# Substitutions in a minibinder against ribosomal silencing factor RsfS

The target is bacterial ribosomal silencing factor RsfS.

Target sequence: MKRSHGKQGETKKVKEISALEKALLCAQVAAAHKAEDPTIYQVDEIITYTDYVVICAGRSTRHVQGITGYIEEALVQRRVKPMGVEGLTEGHWVLLDFNDVIVHVFYQPMRAFYDLEGLWFEARQIEFPETGGAD

Starting minibinder, 88 residues: RREERREKREEREEREALRPGLPQLMALWRRARRAARESGDKEELEIFRRFVRERAERFLREFQESGGDEEDEELIEAFRELLNALSQ

In silico complex, binder last:
Amino acid sequence: MKRSHGKQGETKKVKEISALEKALLCAQVAAAHKAEDPTIYQVDEIITYTDYVVICAGRSTRHVQGITGYIEEALVQRRVKPMGVEGLTEGHWVLLDFNDVIVHVFYQPMRAFYDLEGLWFEARQIEFPETGGAD
Amino acid sequence: RREERREKREEREEREALRPGLPQLMALWRRARRAARESGDKEELEIFRRFVRERAERFLREFQESGGDEEDEELIEAFRELLNALSQ
């Protein structure tokens, strides 16, 4: 049941998934691939340049790169491409810019060093099912 | 002595990991600046500017104190340009 319909099964007027749906998918994919502590911050009421921030960490630079790839693949299957990708080659801090969702995949020590989460300590964290499989 | 070698290795690894952070900081800064121009909300921009400046200055201090492990003057110059841009 993993076969995507691809281009032939759909018209060019496919309904776009919401910012919340993108954030949930990113976090769930990260969790499914053993990312450490994937967290979703709802920031649309405290900053103006995005709606959700997803942060997680990998245990190695290759793990970071792997998590990033799975997230990109999952979003591409929903016809969502990043507007920008920074840091993928090094795997120390990857930024995926999906416009209304920004994803950060850190090599774990870098997550603590930058402490980006300090910018959003007032933000609501969105809970998500980590074992939801068929979602 | 083993503890000193472990600590120096960890320090080097942290410094090397910080190098990729410049593009990410610049990307976030550009988004924050664009949003501030469109919304007129300068307080958000000032908070972000301060946050980024603090991290950039820490990186520059640590890089200079290590004696510039690399002859990578371009990285130092890019960081100085970032700090300069945050002043605009």

Nothing here is measured: all structures and outcomes are computational predictions.

## Round 1: Ala17Arg/Gln24Arg

Both positions lie in binder helix 1. Ala17 rests against target His92 and Met110, while Gln24 touches target Glu86, Trp93 and Leu95 and hydrogen-bonds to the Trp93 backbone.

Binding is evaluated for the pair, which is predicted to hurt it badly. The variant cannot be placed reliably on the target, so no new contacts can be read. One or both arginines may be too long for their sites. The starting sequence remains the working design.

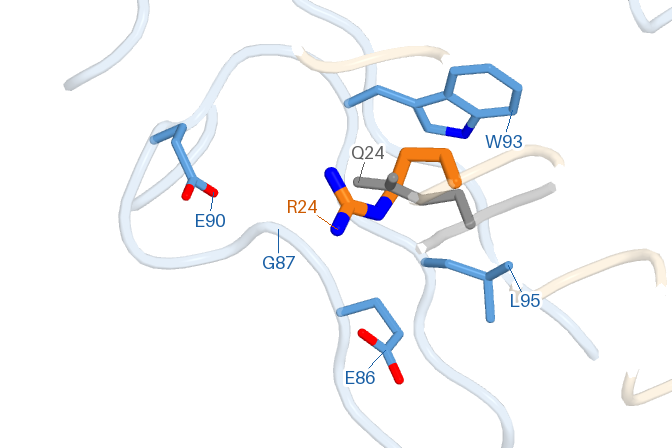
Gln24Arg near target Glu86, Trp93 and Leu95, with the old side chain gray, the new one orange and target residues blue. The close-ups each come from a single predicted structure, whose polar contacts are dashed; the text follows the consensus of the predictions, so the two can differ.

## Round 2: Ala35His/Glu44Leu

Binder Ala35, in helix 1, sits against target Thr48 and Tyr49. Glu44, in binder helix 2, touches Ile47 and Thr48 of the same target loop and hydrogen-bonds to Thr48.

The variant shows greatly reduced predicted binding and is dropped. No dependable complex emerges. Histidine may crowd the loop, and leucine cannot make the glutamate's hydrogen bonds, but these effects cannot be separated.

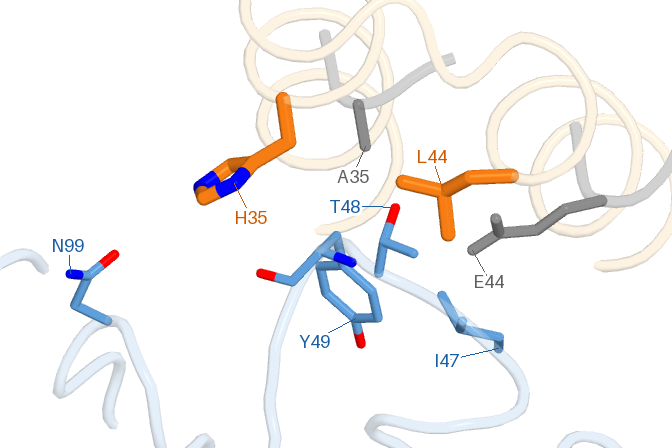
Glu44Leu and Ala35His beside target Ile47, Thr48 and Tyr49.

## Round 3: Arg31Met/Arg55Tyr

Arg31, in binder helix 1, forms a salt bridge with target Asp97, hydrogen-bonds to Asn99 and the Tyr49 backbone, and touches Ile102. Binder Arg55, in helix 2, hydrogen-bonds to the backbone of target Tyr114.

Against the working design, the variant is predicted to be weaker and is set aside. Met31 lies against target Tyr49, Leu95, Asp97 and Ile102, and Tyr55 against target Phe113 and Tyr114. The added nonpolar contact probably does not repay the lost salt bridge and hydrogen bonds.

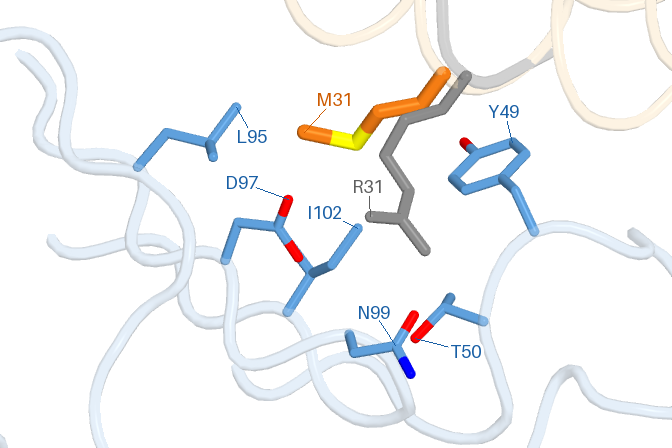
Arg31Met among target Tyr49, Leu95, Asp97, Asn99 and Ile102.

## Round 4: Leu18Glu/Arg31His/Glu44Lys/Glu62Lys

In binder helix 1, Leu18 touches target Met110 and Phe113, and Arg31 pairs with target Asp97. In helix 2, Glu44 bonds to target Thr48 and Glu62 grazes target Phe113.

Judged against the working design, the set confers diminished predicted binding and is not kept. Glu18 and Lys62 make no lasting contact, and Lys44 shifts to target Ile46. His31 touches target Tyr49 and hydrogen-bonds to Asp97, without the salt bridge. Binder Leu28 and Ala32 also lose contacts, although Phe48 gains some, so the cost may be spread over several sites.

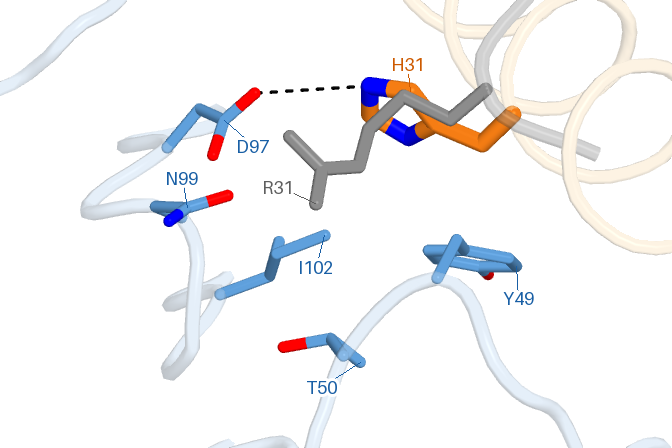
Arg31His near target Tyr49, Asp97 and Asn99.

## Round 5: Leu28Asn/Phe51Tyr

Binder Leu28, in helix 1, meets target strand residues Leu95 and His104. Binder Phe51, in helix 2, lies on target Asp115, Leu116 and Leu119.

When binding is modelled, this pair hurts it severely, and the working design stands. The binder's placement is uncertain. A plausible cause is polar asparagine facing a hydrophobic surface, though this round does not separate it from the tyrosine.

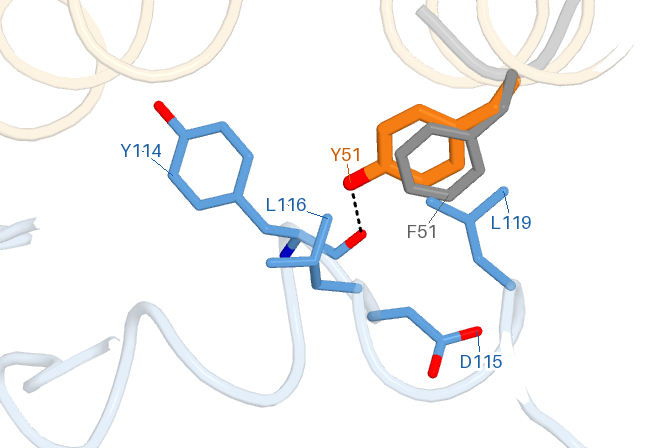
Phe51Tyr beside target Tyr114, Asp115, Leu116 and Leu119.

## Round 6: Pro20Ser/Pro23Lys

Both prolines sit in binder helix 1, Pro20 against target His92 and Pro23 against target Glu86.

The variant shows greatly improved predicted binding and becomes the working design. Ser20 hydrogen-bonds to target His92, and Lys23 forms a salt bridge with target Glu90. Nearby contacts rearrange: binder Ala17 gains a backbone hydrogen bond to target Tyr114, while binder Gln24 and Leu28 leave target Leu95. The new polar pairs probably help, and removing prolines, which lack a backbone NH, may also steady the helix. Neither substitution can be credited alone.

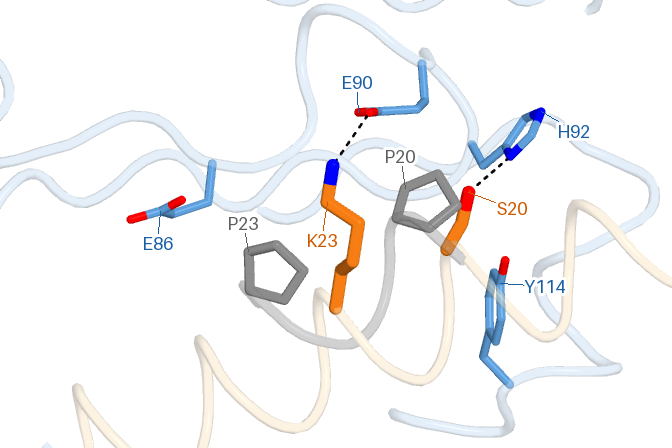
Pro20Ser and Pro23Lys near target Glu86, Glu90 and His92.

## Round 7: Leu18Phe/Ala35Trp/Glu44Thr/Arg58Leu

Binder Leu18 now touches target Phe113, and binder Ala35 touches target Tyr49. In binder helix 2, Glu44 hydrogen-bonds to target Thr48 and Tyr49, and Arg58 to the target Phe113 backbone.

Compared with the working design, predicted binding is far weaker, and the set is discarded. Phe18 and Trp35 find no new partners for their bulk. Thr44 reaches only target Ile47, Leu58 merely brushes target Phe113, and binder Arg55 loses a hydrogen bond to the target Asp115 backbone. A looser hold by helix 2 may explain the loss.

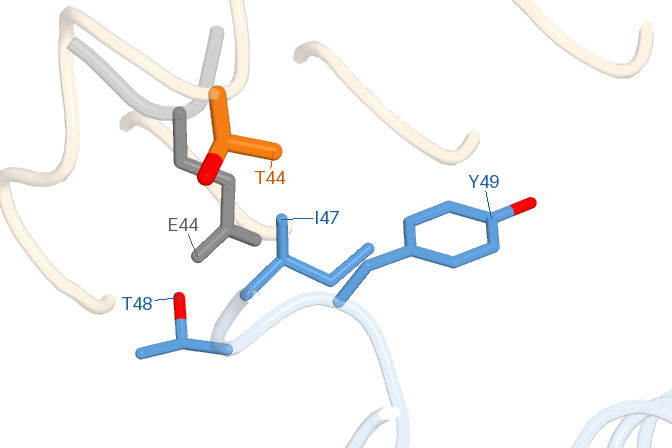
Glu44Thr beside target Ile47, Thr48 and Tyr49.

## Round 8: Glu44Ile/Phe59Glu

Binder Glu44 lies along target Ile47, Thr48 and Tyr49, hydrogen-bonding to the last two. Binder Phe59, further along helix 2, touches target Phe113 and Tyr114.

Judged against the working design, the pair confers improved predicted binding and is carried forward. Ile44 covers the same loop residues without hydrogen bonds, and Glu59 keeps target Phe113. Binder Leu25 and Arg55 settle against target Tyr114, while binder Ala17, Ala32 and Ser39 lose interactions. Covering the loop apparently matters more than bonding to it from position 44. That casts suspicion on His35 in round 2, although leucine may fit differently from isoleucine.

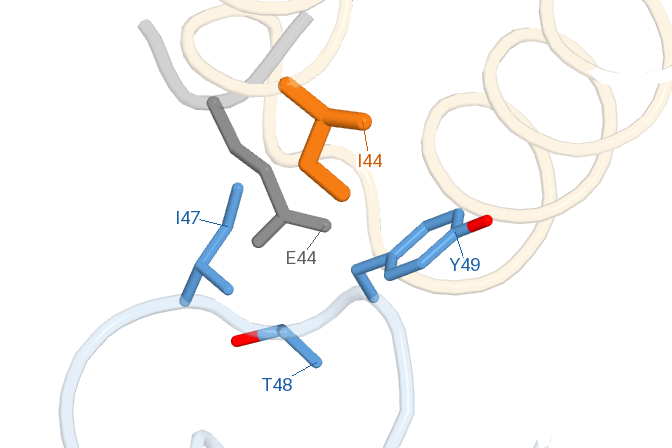
Glu44Ile beside target Ile47, Thr48 and Tyr49.

## Round 9: Leu18Ala/Gln24Ile/Arg55Lys/Arg58Lys

Binder Leu18 now has no persistent contact, and Gln24 hydrogen-bonds to the backbones of target Glu86 and Trp93. Binder Arg55 and Arg58 bond to the backbones of target Tyr114 and Phe113, respectively.

Binding is evaluated for the set, which is predicted to help, and all four enter the working design. Ile24 nestles against target Glu86, Trp93 and Leu95, and binder Leu28 gains contact with the latter two. The lysines preserve the arginines' contacts, Ala18 stays uninvolved, and binder Phe51 loses target Asp115. Better hydrophobic coverage of the target strands is the likeliest reason, though Ile24 is not tested alone.

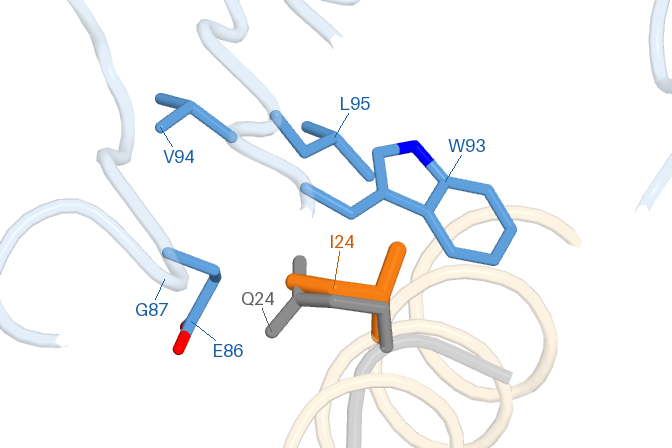
Gln24Ile near target Glu86, Trp93 and Leu95.

## Round 10: Ile24Val/Ala27Gln/Leu28Arg/Ile47Leu

In binder helix 1, Ile24 and Leu28 cover target Trp93 and Leu95, and Ala27 touches target Glu86. The binder's own Ile47, in helix 2, skims target Ile47 and Leu119.

The variant shows sharply reduced predicted binding and is dropped. It has no trustworthy bound arrangement. Arginine at 28 would bring charge onto a hydrophobic patch, which fits the loss with asparagine in round 5, but the other substitutions may contribute.

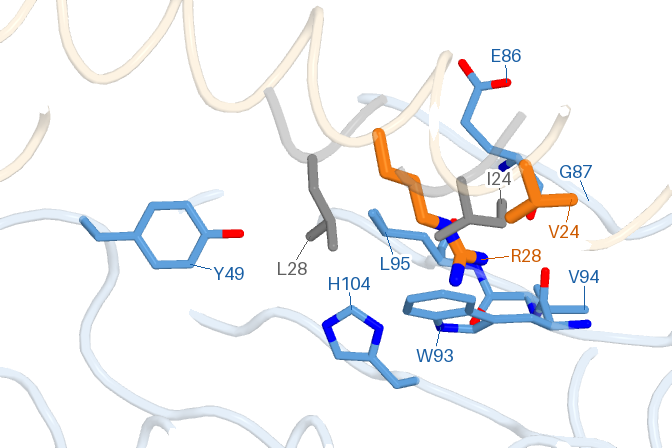
Leu28Arg and Ile24Val, overlaid on the earlier design's pose, near target Trp93, Leu95 and His104.

## Round 11: Leu25Arg/Arg30Leu/Ala32Gly/Asp41Asn

In binder helix 1, Leu25 touches target Trp93 and Tyr114, Arg30 forms a salt bridge with target Glu86, and Ala32 grazes target Tyr49. Asp41, in a binder loop, hydrogen-bonds to target Thr48.

Against the working design, the variant is computed to be far weaker and is not kept. Its position on the target is unresolved. Possible causes include charge between aromatic rings, the removed salt bridge and a helix loosened by glycine.

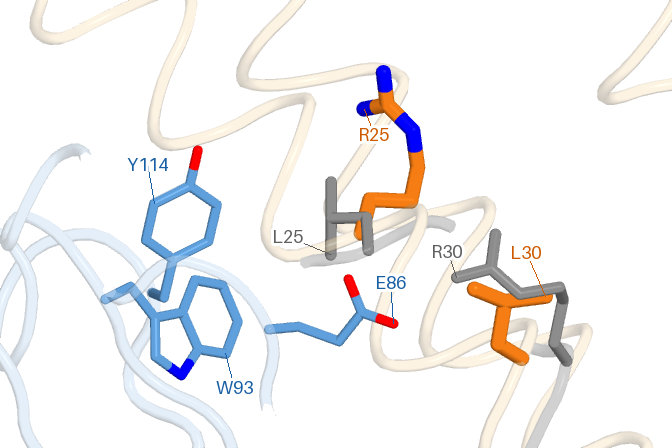
Leu25Arg and Arg30Leu, overlaid on the earlier design's pose, near target Glu86, Trp93 and Tyr114.

## Round 12: Ala27Leu/Leu28Phe/Ala32Glu/Phe51Arg

Binder Ala27 touches target Glu86, and Ala32 lightly meets target Tyr49. Binder Leu28 covers target Trp93 and Leu95, while Phe51 covers target Leu116 and Leu119.

Judged against the working design, the set confers much diminished predicted binding and is discarded. There is no reliable complex to inspect. Arg51 would face two target leucines with a charge, and the larger helix 1 side chains may crowd the interface.

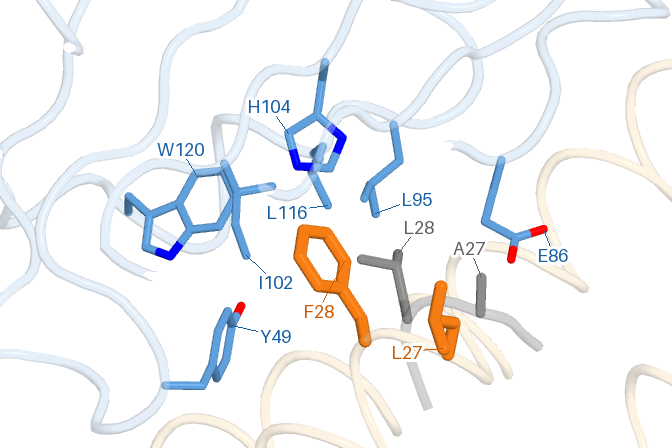
Leu28Phe and Ala27Leu near target Tyr49, Glu86, Leu95 and His104.

## Round 13: Ala27Val/Arg31Met

Binder Ala27 rests on target Glu86. Binder Arg31 pairs with target Asp97 and hydrogen-bonds to the backbones of target Tyr49 and Asn99.

When binding is modelled, the pair hurts it, so the working design stays. Val27 keeps target Glu86, while Met31 makes only nonpolar contacts, with target Tyr49, Leu95 and Ile102. The salt bridges from binder Arg30 to target Glu86 and from binder Arg34 to target Asp97 also vanish. Together with rounds 3 and 4, this suggests that position 31 needs arginine's charge and reach.

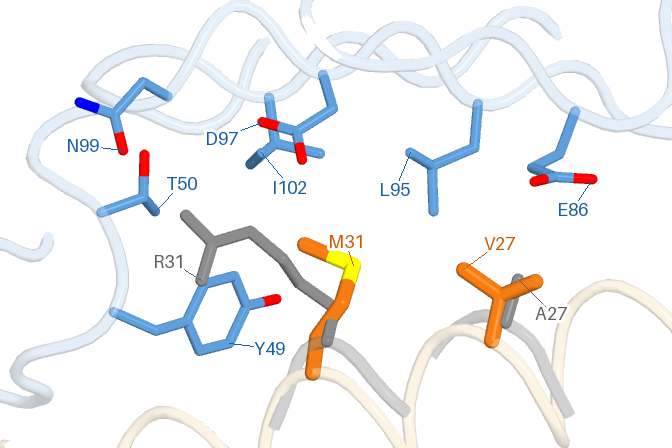
Arg31Met and Ala27Val near target Tyr49, Glu86, Asp97 and Ile102.

## Round 14: Phe51Tyr/Arg53Gln

In binder helix 2, Phe51 lies on target Leu116 and Leu119, and Arg53 has no regular partner on the target.

The variant shows essentially unchanged predicted binding and is not adopted. Tyr51 retains both leucines and adds a hydrogen bond to the target Tyr114 backbone, with no evident benefit. Gln53 remains uninvolved. Since tyrosine is tolerated here, Leu28Asn becomes the likelier cause of the loss in round 5.

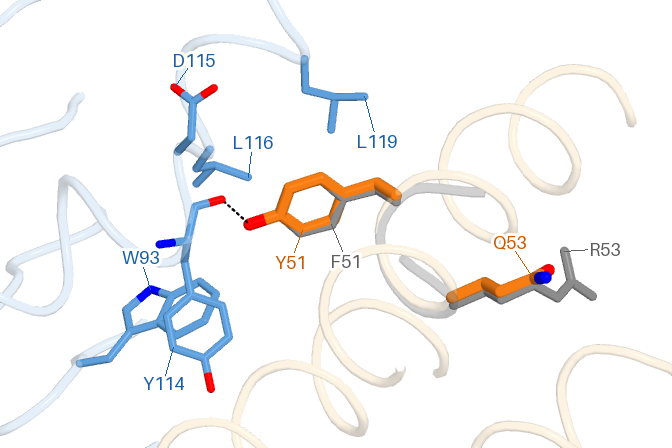
Phe51Tyr and Arg53Gln with target Tyr114, Leu116 and Leu119.

## Round 15: Ala17Leu/Ala27Val

In binder helix 1, Ala17 touches target Met110 and Ala27 touches target Glu86.

Compared with the working design, predicted binding is about equivalent, and neither substitution is kept. Leu17 reaches target His92 and Tyr107 as well as Met110, and Val27 stays on target Glu86. However, binder Ile24 loses target Leu95 and binder Arg30 loses its salt bridge, so gains and losses may cancel. The tolerance of Val27 here points toward Met31 as the main liability in round 13.

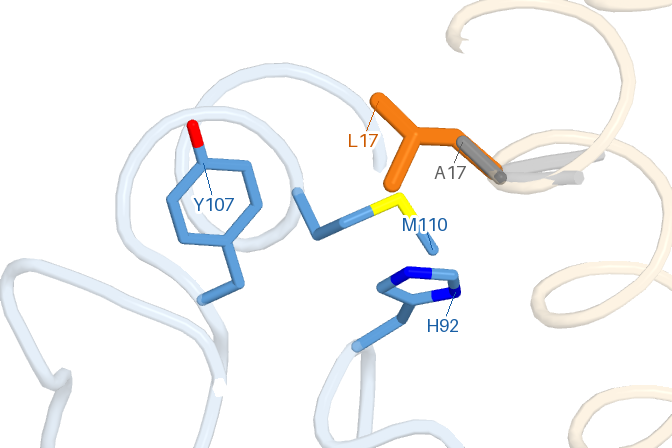
Ala17Leu near target His92, Tyr107 and Met110.

## Round 16: Ser39Asp/Phe48Ile

Binder Ser39, in helix 1, just reaches target Thr48. Binder Phe48, in helix 2, sits among target Tyr49, Leu119 and Trp120.

Judged against the working design, the pair confers diminished predicted binding and is dropped. Asp39 contacts target Thr48, but Ile48 only brushes target Leu119. Binder Arg31 loses target Ile102, and binder Ile44 loses target Thr48. Isoleucine is probably too short to fill the ring's place, though the aspartate may share responsibility.

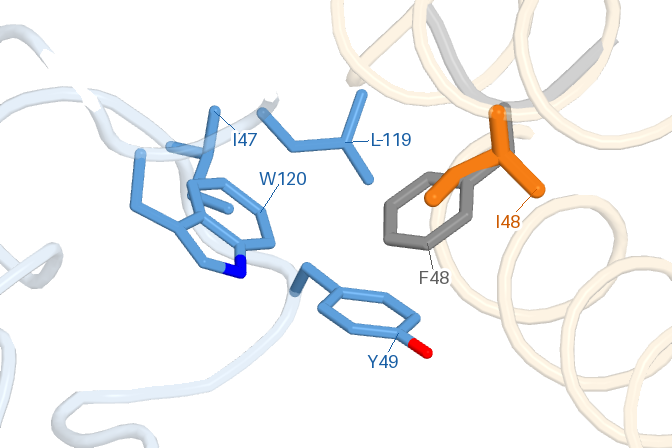
Phe48Ile among target Ile47, Tyr49, Leu119 and Trp120.

## Round 17: Ile47Val/Phe51Tyr

Binder Ile47 makes glancing contact with target Ile47 and Leu119, and binder Phe51 lies on target Leu116 and Leu119.

Binding is evaluated for the pair, which is predicted neither to help nor to hurt appreciably, and the working design is retained. Val47 settles against target Ile47 and Leu119, and Tyr51 again hydrogen-bonds to the target Tyr114 backbone. These conservative changes probably leave the hydrophobic core of the contact much as it was.

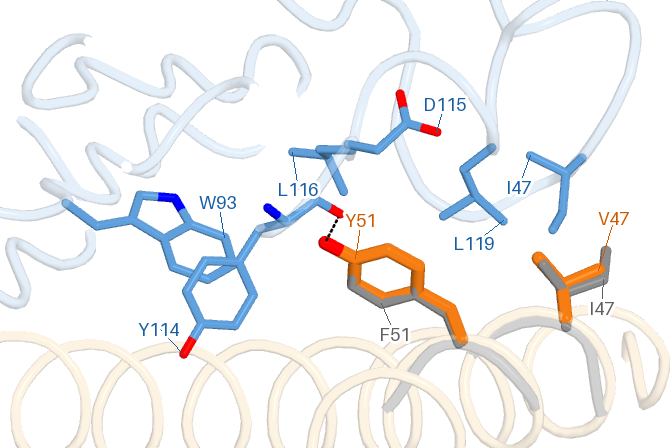
Phe51Tyr and Ile47Val near target Ile47, Tyr114, Leu116 and Leu119.

## The final design

The best design is the one from round 9, carrying Leu18Ala/Pro20Ser/Pro23Lys/Gln24Ile/Glu44Ile/Arg55Lys/Arg58Lys/Phe59Glu. Its predicted binding is far better than that of the start, and its interface is modelled with confidence.

Final sequence: RREERREKREEREEREAARSGLKILMALWRRARRAARESGDKEILEIFRRFVREKAEKELREFQESGGDEEDEELIEAFRELLNALSQ

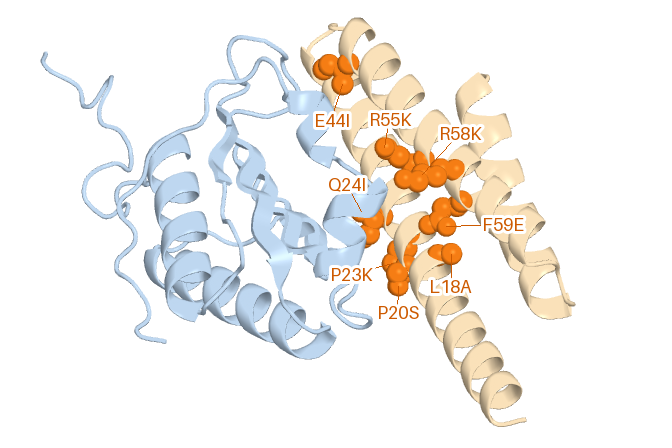
The final complex, with the target pale blue, the binder pale orange and side chains that differ from the start as orange spheres.

## What the predictions favor against RsfS

Every round changes several residues, so preferences at single positions are inferences.

On binder helix 1, the predictions favor aliphatic side chains over the target strands: Ile24 and Leu28 on target Trp93 and Leu95, and Leu25 against target Trp93 and Tyr114. Polar partners surround this patch. Serine at 20 and lysine at 23, in place of prolines, meet target His92 and Glu90. Arginine at 31 pairs with target Asp97 and bonds to nearby backbone, with binder Arg30 and Arg34 adding salt bridges.

On binder helix 2, they favor isoleucine at 44 along the target loop from Ile47 to Tyr49, and phenylalanine at 48 against target Tyr49, Leu119 and Trp120. Either phenylalanine or tyrosine serves at 51, over target Leu116 and Leu119. Lysine or arginine at 55 and 58 supplies hydrogen bonds to the backbones of target Tyr114 and Phe113.

The predictions disfavor variants that put charge at binder positions 25, 28 or 51, make 28 polar, replace Arg31 or shrink Phe48. Variants with bulky residues at 35, or arginines at both 17 and 24, also fare poorly. Extra contacts from a leucine at 17 or a hydroxyl at 51 bring no evident gain in predicted binding.